# Single replacements in a minibinder against a DHFR domain-containing protein

The target is a DHFR domain-containing protein from Hyphomicrobiales, and the sequence shown may be just one domain of it.

Target sequence: MSIEIVGHAVVSADGRIADHLRQMPAVLRNDKDWVRFQAALDRAQLVVLGRLGHEAHPNPGRRRLVATSRVERFEPIDDLVTLWNPAGMDFRDVAAELGVTDGVVAVVGGQQVFDYFLRRFTRFDLVTVDGALLPDGVPCFSTGWPDEVLAQAGLRVVERELLDPGVRLEVWRH

Starting binder, 82 residues: SREERQAELVAQFLDRLLDASVALFIYKVEEAEAALREAQSLLDQLAETGAPVERYRAKLEDLQADAAEQRVEYDAEQRRRS

In silico complex, binder last:
């Protein structure tokens, strides 16, 4: 089995993915990043996200695994959406149940989902908005700054791209 | 060297914080509490080396509060089932 687990996040300069109300603030939005991100999700076999992110941006037309405590283990809702409780079933087991054995799994947050997958990422695409600060916002990872946390997990920056002025992409891999 | 010991302590501390965060997410409050006790011990050792520890302490305190909240929820659920 050869699954590529790819994380995707847009962070402020101080490493936050959301404001103090747990919402994606306008200052983190960028059209060029959005186009790039949507194309990556279209190529993924499975998109993994938390329930709040799913409710905010449902990702229609994509196969989704939605992390939630509302089910015991997992529950297919329709052909594309499966609810999954990480407390009742490890990701490897639910991926096997869904027939996901290789290819790309895109992990798109939030913080708890990123923490859960941190030791499993084969790649992480980190976009930083240099002009944004969210001091009371939600950190991308609960344990520290994104670059420190990704490096601790054994990843290294292998590509860098300036998507727009002040909007930088770093591709982190083993 | 002192620097190597500090780096090892930081790495172990961050691993225990991650263990705690994941344990809370998968609703294993006893595992989270154990990881946080170990994280506290590592932080105390790091502080003894003279390293600045305030940002690490803040992260630990946040997770300790989350674990305390989940402990209350867990204990209430156990009483309901008994």

The binder meets the target mainly through its first helix. Binder Leu18 lies against target Asp115, Leu118 and Arg119, while binder Asp15 and Asp19 form salt bridges with that arginine. Further along, binder Ser21 hydrogen-bonds to target Asp115 and Ser142, and binder Val22, Phe25 and Ile26 gather around target Tyr116. From the binder's third helix, Arg55 pairs with target Glu148 and Lys59 rests on target Thr143.

All structures and changes in binding described here are computed predictions, not measurements. Each variant makes one replacement in the parent sequence, meaning the best design so far, and is ranked against it.

1. Alanine 11 to glycine removes a methyl group from the binder's first helix, where the alanine only grazes target Gln152. The variant ranks better and becomes the parent sequence. The backbone of Gly11 hydrogen-bonds to Gln152, binder Leu14 now lies against target Glu148 and Gln152, and binder Tyr56 gains a hydrogen bond to Glu148. Glycine usually costs a helix some stability, but here it probably lets the binder settle closer to the target helix bearing those two residues.

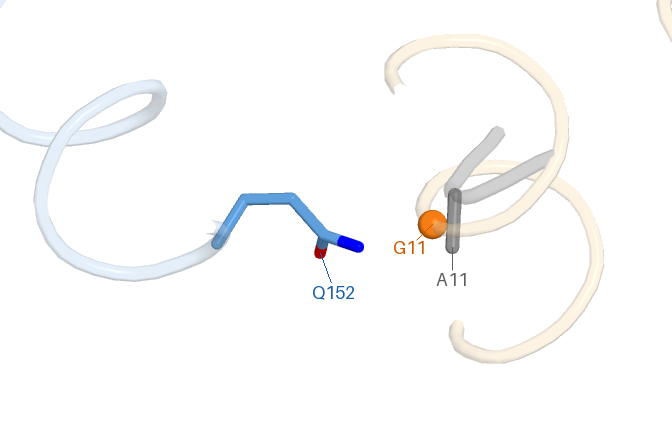
Binder alanine 11 to glycine beside target Gln152, with the old side chain in gray, the replacement in orange and the target in blue. Each close-up shows one of several predicted models, with close polar atoms joined by dashes; the text goes by what most predictions agree on, which may be fewer bonds.

2. Isoleucine 26 to threonine puts a smaller, more polar side chain at the end of the first helix, where isoleucine touches target Pro86, Ala87 and Tyr116. It ranks about the same, and the parent sequence keeps Ile26. Threonine still reaches Pro86 and Tyr116, though not Ala87. Both residues branch near the backbone, which may preserve the useful part of the packing.

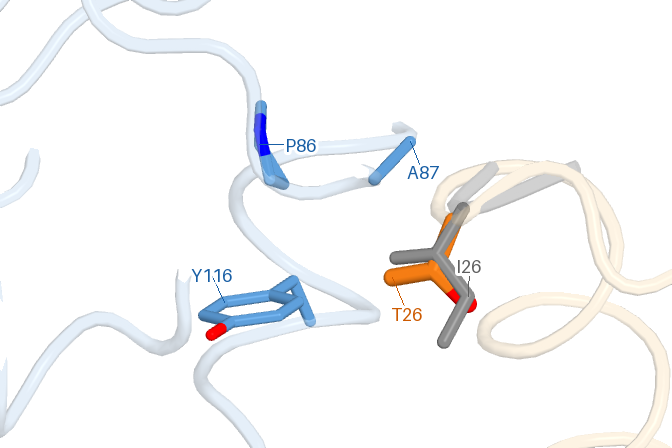
Binder isoleucine 26 to threonine, with target Pro86, Ala87 and Tyr116.

3. Arginine 55 to lysine exchanges one positive residue for another in the third helix. In the parent sequence, the arginine lies against target Trp145 and forms a salt bridge with target Glu148. This variant ranks far worse. Lysine keeps the salt bridge but loses Trp145, and binder Leu14 and Tyr56 lose their contacts with Glu148. Charge alone seems insufficient: arginine's flat guanidinium group probably suits the tryptophan ring in a way that lysine's amine does not.

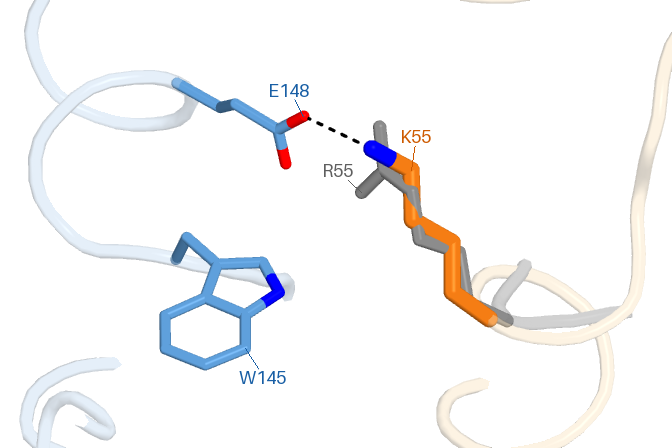
Binder arginine 55 to lysine, with target Trp145 and Glu148.

4. Leucine 18 to histidine changes the middle of the first helix's binding face, where leucine meets target Asp115, Leu118 and Arg119. The result ranks much worse. Histidine touches the same three residues, so the contacts alone do not explain the drop. A flat, polar ring may fit this patch less well than a branched hydrocarbon.

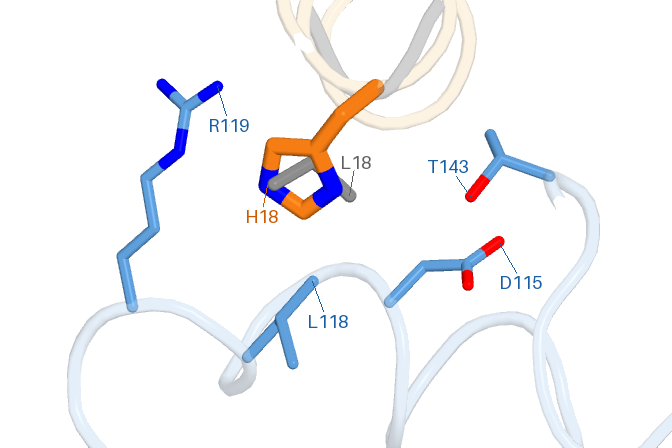
Binder leucine 18 to histidine among target Asp115, Leu118, Arg119 and Thr143.

5. Leucine 63 to alanine shortens a third-helix residue that only brushes target Ser142. The variant ranks far worse than the parent sequence. Alanine has no consistent contact with the target, and the effects reach the first helix: binder Leu14 loses target Glu148 and Gln152, and binder Asp15 loses a hydrogen bond to Gln152. Leu63 may support the packing that holds the binder's helices in position.

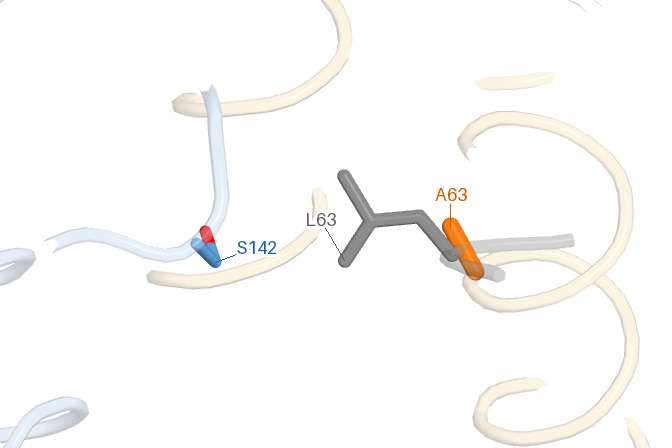
Binder leucine 63 to alanine near target Ser142.

6. Aspartate 19 to glutamate lengthens, by one methylene group, a first-helix side chain that forms a salt bridge with target Arg119. Although the charge is conserved, the variant ranks far worse. Its placement on the target is too uncertain for new contacts to be described. One possibility is that the pairing with Arg119 depends on aspartate's shorter reach.

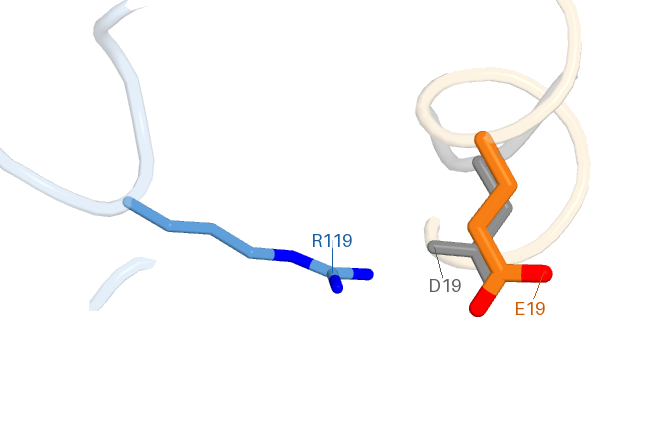
Binder aspartate 19 to glutamate beside target Arg119.

7. Leucine 18 to aspartate brings a short, acidic side chain to the position that rests on target Asp115, Leu118 and Arg119. It ranks much worse, and no reliable bound arrangement emerges. Aspartate would give up leucine's nonpolar surface and place a negative charge near Asp115, costs that the neighbouring Arg119 presumably cannot offset.

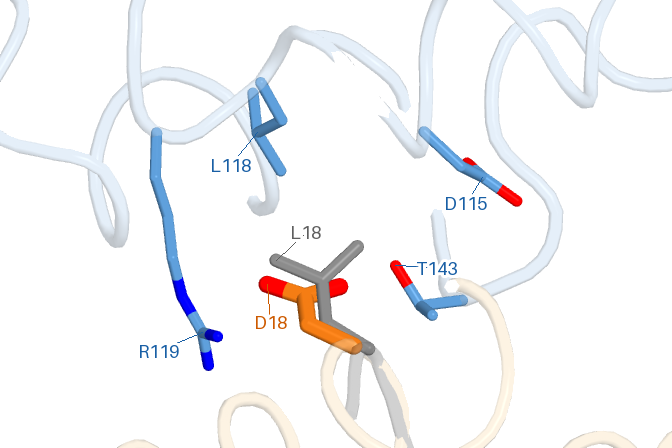
Binder leucine 18 to aspartate, overlaid on the parent sequence's pose, with target Asp115, Leu118, Arg119 and Thr143.

8. Leucine 18 to phenylalanine offers a larger hydrophobic group to the same target residues, Asp115, Leu118 and Arg119. This too ranks far worse, with no dependable model of the complex. Taken with histidine and aspartate, the result suggests that the site selects for leucine's size and shape as well as its nonpolar character.

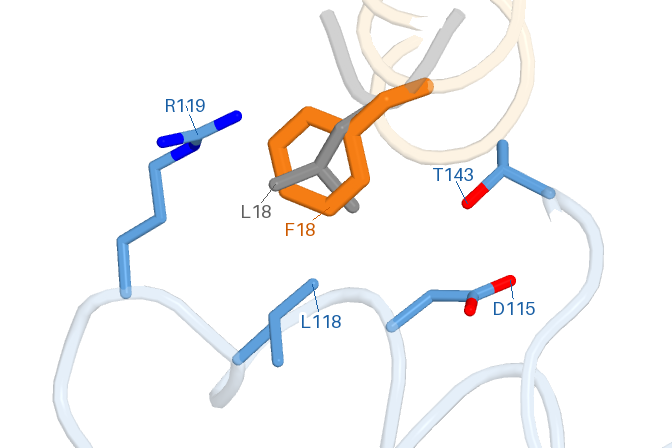
Binder leucine 18 to phenylalanine among target Asp115, Leu118, Arg119 and Thr143.

9. Arginine 55 to glutamine places a neutral amide where the third helix contacts target Trp145 and pairs with target Glu148. The replacement ranks far worse. Glutamine hardly reaches Trp145 and forms no salt bridge, and binder Asp15 loses its hydrogen bond to target Gln152. Lysine and glutamine both give up close contact with the tryptophan, which points to that packing as an important part of arginine's contribution.

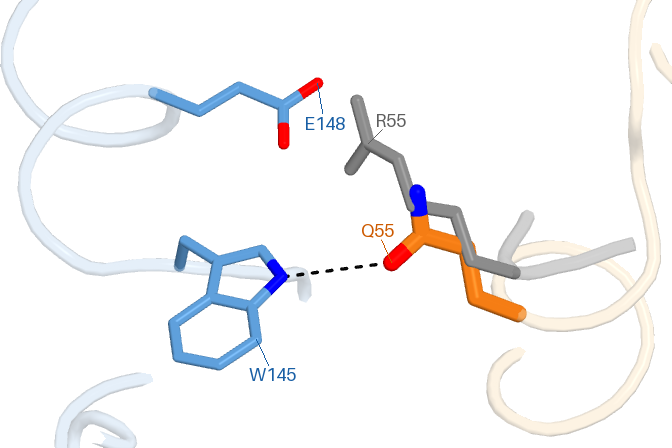
Binder arginine 55 to glutamine, with target Trp145 and Glu148.

10. Phenylalanine 25 to histidine swaps one ring for another late in the first helix, where phenylalanine sits among target Pro86, Gln112 and Tyr116. The histidine variant ranks much worse and cannot be placed on the target with confidence. The proline and tyrosine rings offer a largely nonpolar surface, which the smaller, more polar histidine probably covers less well.

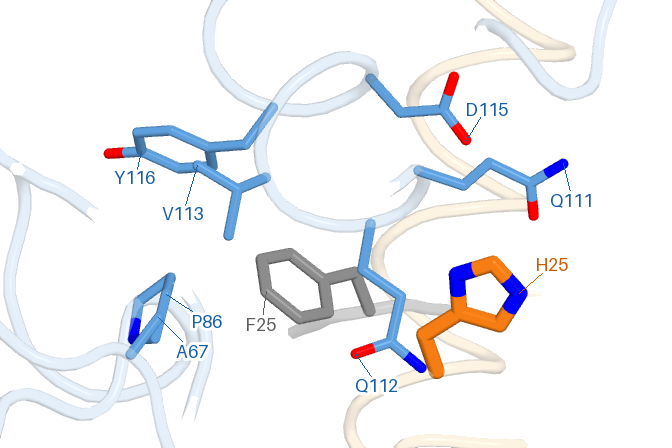
Binder phenylalanine 25 to histidine, with surrounding target residues including Pro86, Gln112 and Tyr116.

11. Serine 21 to leucine puts a hydrophobic side chain at the first-helix position that hydrogen-bonds to target Asp115 and Ser142. It ranks far worse, and its bound geometry is uncertain. Leucine's side chain cannot make either hydrogen bond, and it may also be too bulky for the gap. This one variant does not separate the two explanations.

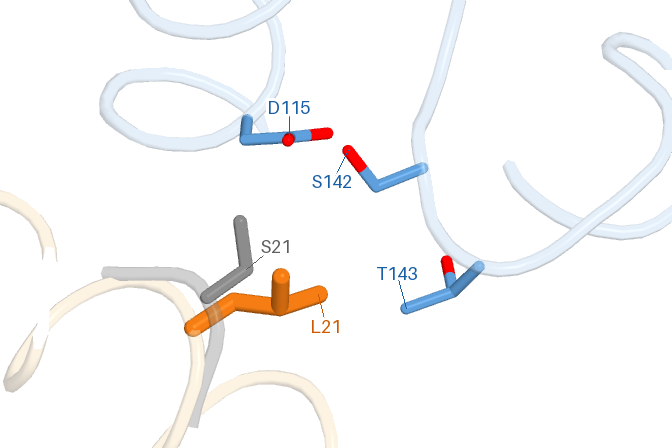
Binder serine 21 to leucine, with target Asp115, Ser142 and Thr143.

12. Leucine 63 to serine introduces a small, polar residue where the third helix lightly touches target Ser142. Like alanine at this position, serine ranks far worse. It makes no lasting target contact, and the same interactions disappear: binder Leu14 with target Glu148 and Gln152, and binder Asp15 with Gln152. The repeated pattern strengthens the inference that leucine's bulk supports the interface indirectly.

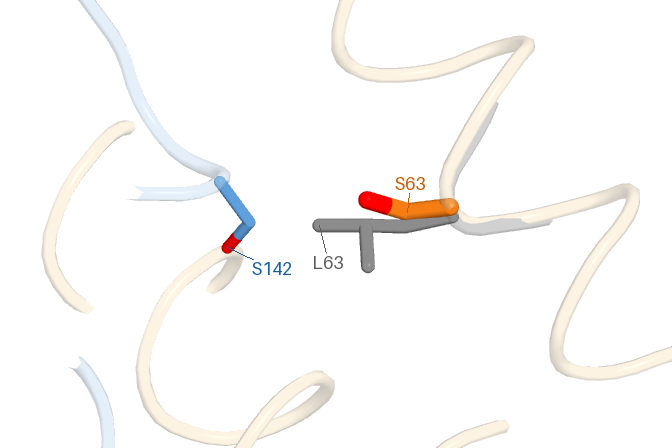
Binder leucine 63 to serine near target Ser142.

13. Leucine 14 to valine shortens a first-helix side chain that lies against target Glu148 and Gln152. The variant ranks much worse. Valine only skims target Thr143, and although binder Leu18 gains contact with that threonine, hydrogen bonds are lost from binder Gly11 and Asp15 to Gln152 and from binder Tyr56 to Glu148. Leucine's reach and shape probably help seat this end of the binder so that its neighbours can make those bonds.

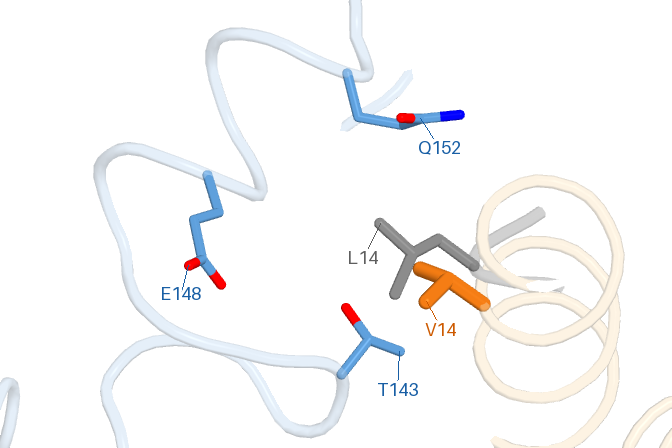
Binder leucine 14 to valine, with target Thr143, Glu148 and Gln152.

14. Leucine 14 to histidine sets a polar ring in place of the leucine that meets target Glu148 and Gln152. The result again ranks far worse. Histidine stays against Gln152 and hydrogen-bonds to the backbone of target Thr143, but it leaves Glu148, and binder Gly11, Asp15 and Tyr56 lose the same hydrogen bonds as with valine. The new bond apparently does not make up for disturbing the arrangement around leucine.

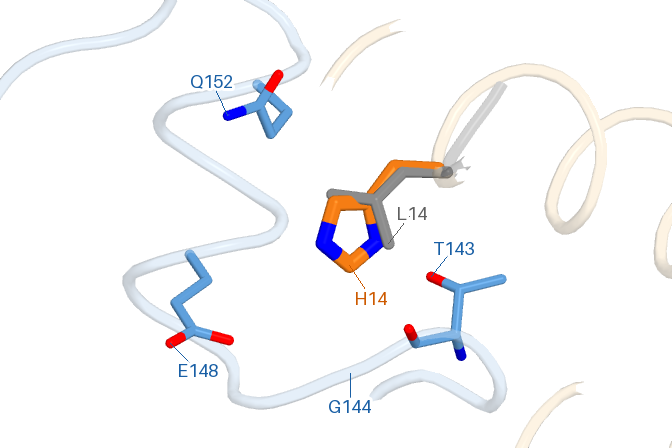
Binder leucine 14 to histidine, with target Thr143, Gly144, Glu148 and Gln152.

15. Tyrosine 27 to glutamate alters the loop just after the first helix, where tyrosine rests on target Ser69. This variant ranks better, and Glu27 joins Gly11 in the parent sequence. Glutamate lies against target Ala87 instead. It gains no salt bridge or hydrogen bond to the target, so the contacts give no clear reason for the improvement. A flexible, well-hydrated side chain may simply suit this edge of the interface better than a bulky ring.

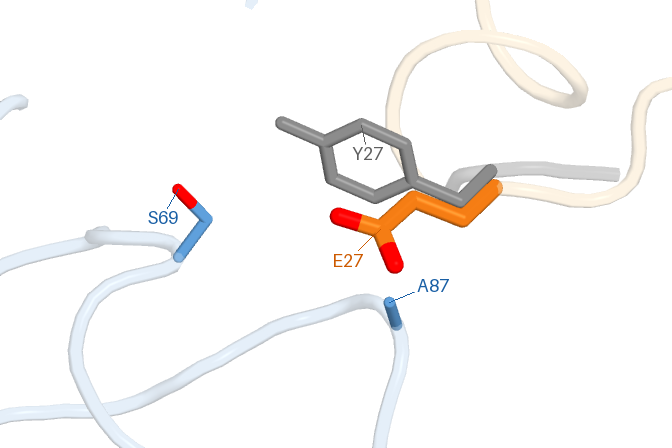
Binder tyrosine 27 to glutamate, with target Ser69 and Ala87.

16. Tyrosine 56 to arginine adds a positive charge to the third helix, at a position that hydrogen-bonds to target Glu148. The replacement ranks better and is carried forward. Arg56 forms a salt bridge with Glu148, and binder Asp15 now also packs against target Gln152. Giving the glutamate an oppositely charged partner in place of a neutral one is the likely source of the predicted gain in binding.

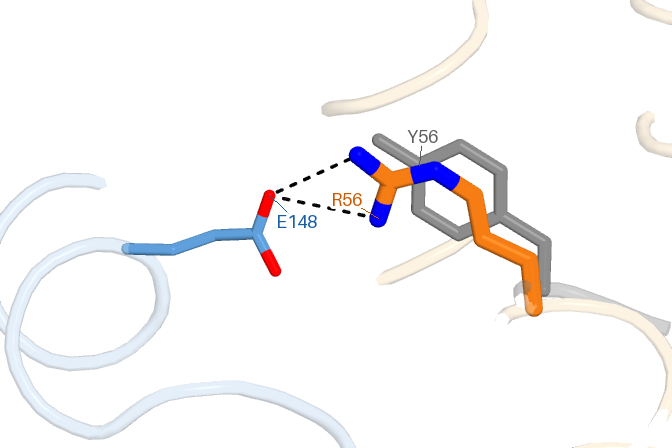
Binder tyrosine 56 to arginine beside target Glu148.

The best design combines alanine 11 to glycine, tyrosine 27 to glutamate and tyrosine 56 to arginine. It ranks far better than the starting binder, and its interface is predicted with confidence. Its adjacent arginines have separate roles, with Arg55 lying against target Trp145 and Arg56 supplying the salt bridge to target Glu148.

Final binder: SREERQAELVGQFLDRLLDASVALFIEKVEEAEAALREAQSLLDQLAETGAPVERRRAKLEDLQADAAEQRVEYDAEQRRRS

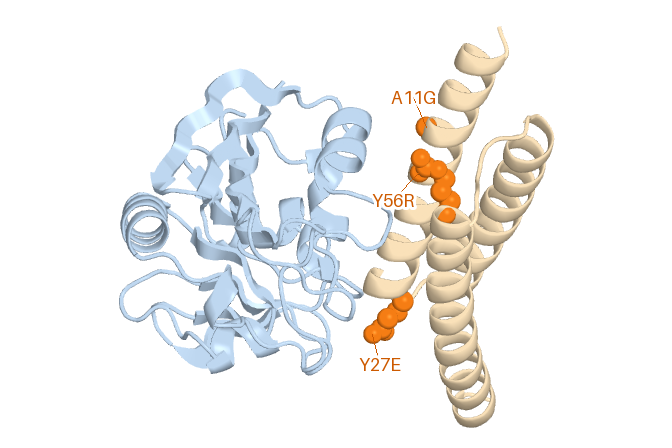
The whole final complex, with the target in pale blue, the binder in pale orange and the side chains that differ from the start as orange spheres.

Against this target, the predictions favor a first helix whose side chains closely match the surface beneath them. That means leucine at binder position 14 against target Glu148 and Gln152, leucine at 18 against target Asp115, Leu118 and Arg119, and phenylalanine at 25 against target Pro86, Gln112 and Tyr116. Short residues serve the polar contacts: glycine at 11 for a backbone hydrogen bond to target Gln152, aspartate at 19 for target Arg119, and serine at 21 for target Asp115 and Ser142.

On the binder's third helix, the predictions favor arginine at both 55 and 56, facing target Trp145 and Glu148, and leucine at 63, probably as structural support. There is more freedom near the target's Pro86 and Ala87, where binder position 26 accepts isoleucine or threonine and position 27 does better with glutamate than with tyrosine.

The changes to avoid are rings or a negative charge at binder position 18, histidine at 14 or 25, smaller side chains at 14 or 63, and hydrophobic bulk at 21. Keeping the charge is no safeguard either, since glutamate at 19 and lysine at 55 are both predicted to weaken binding greatly.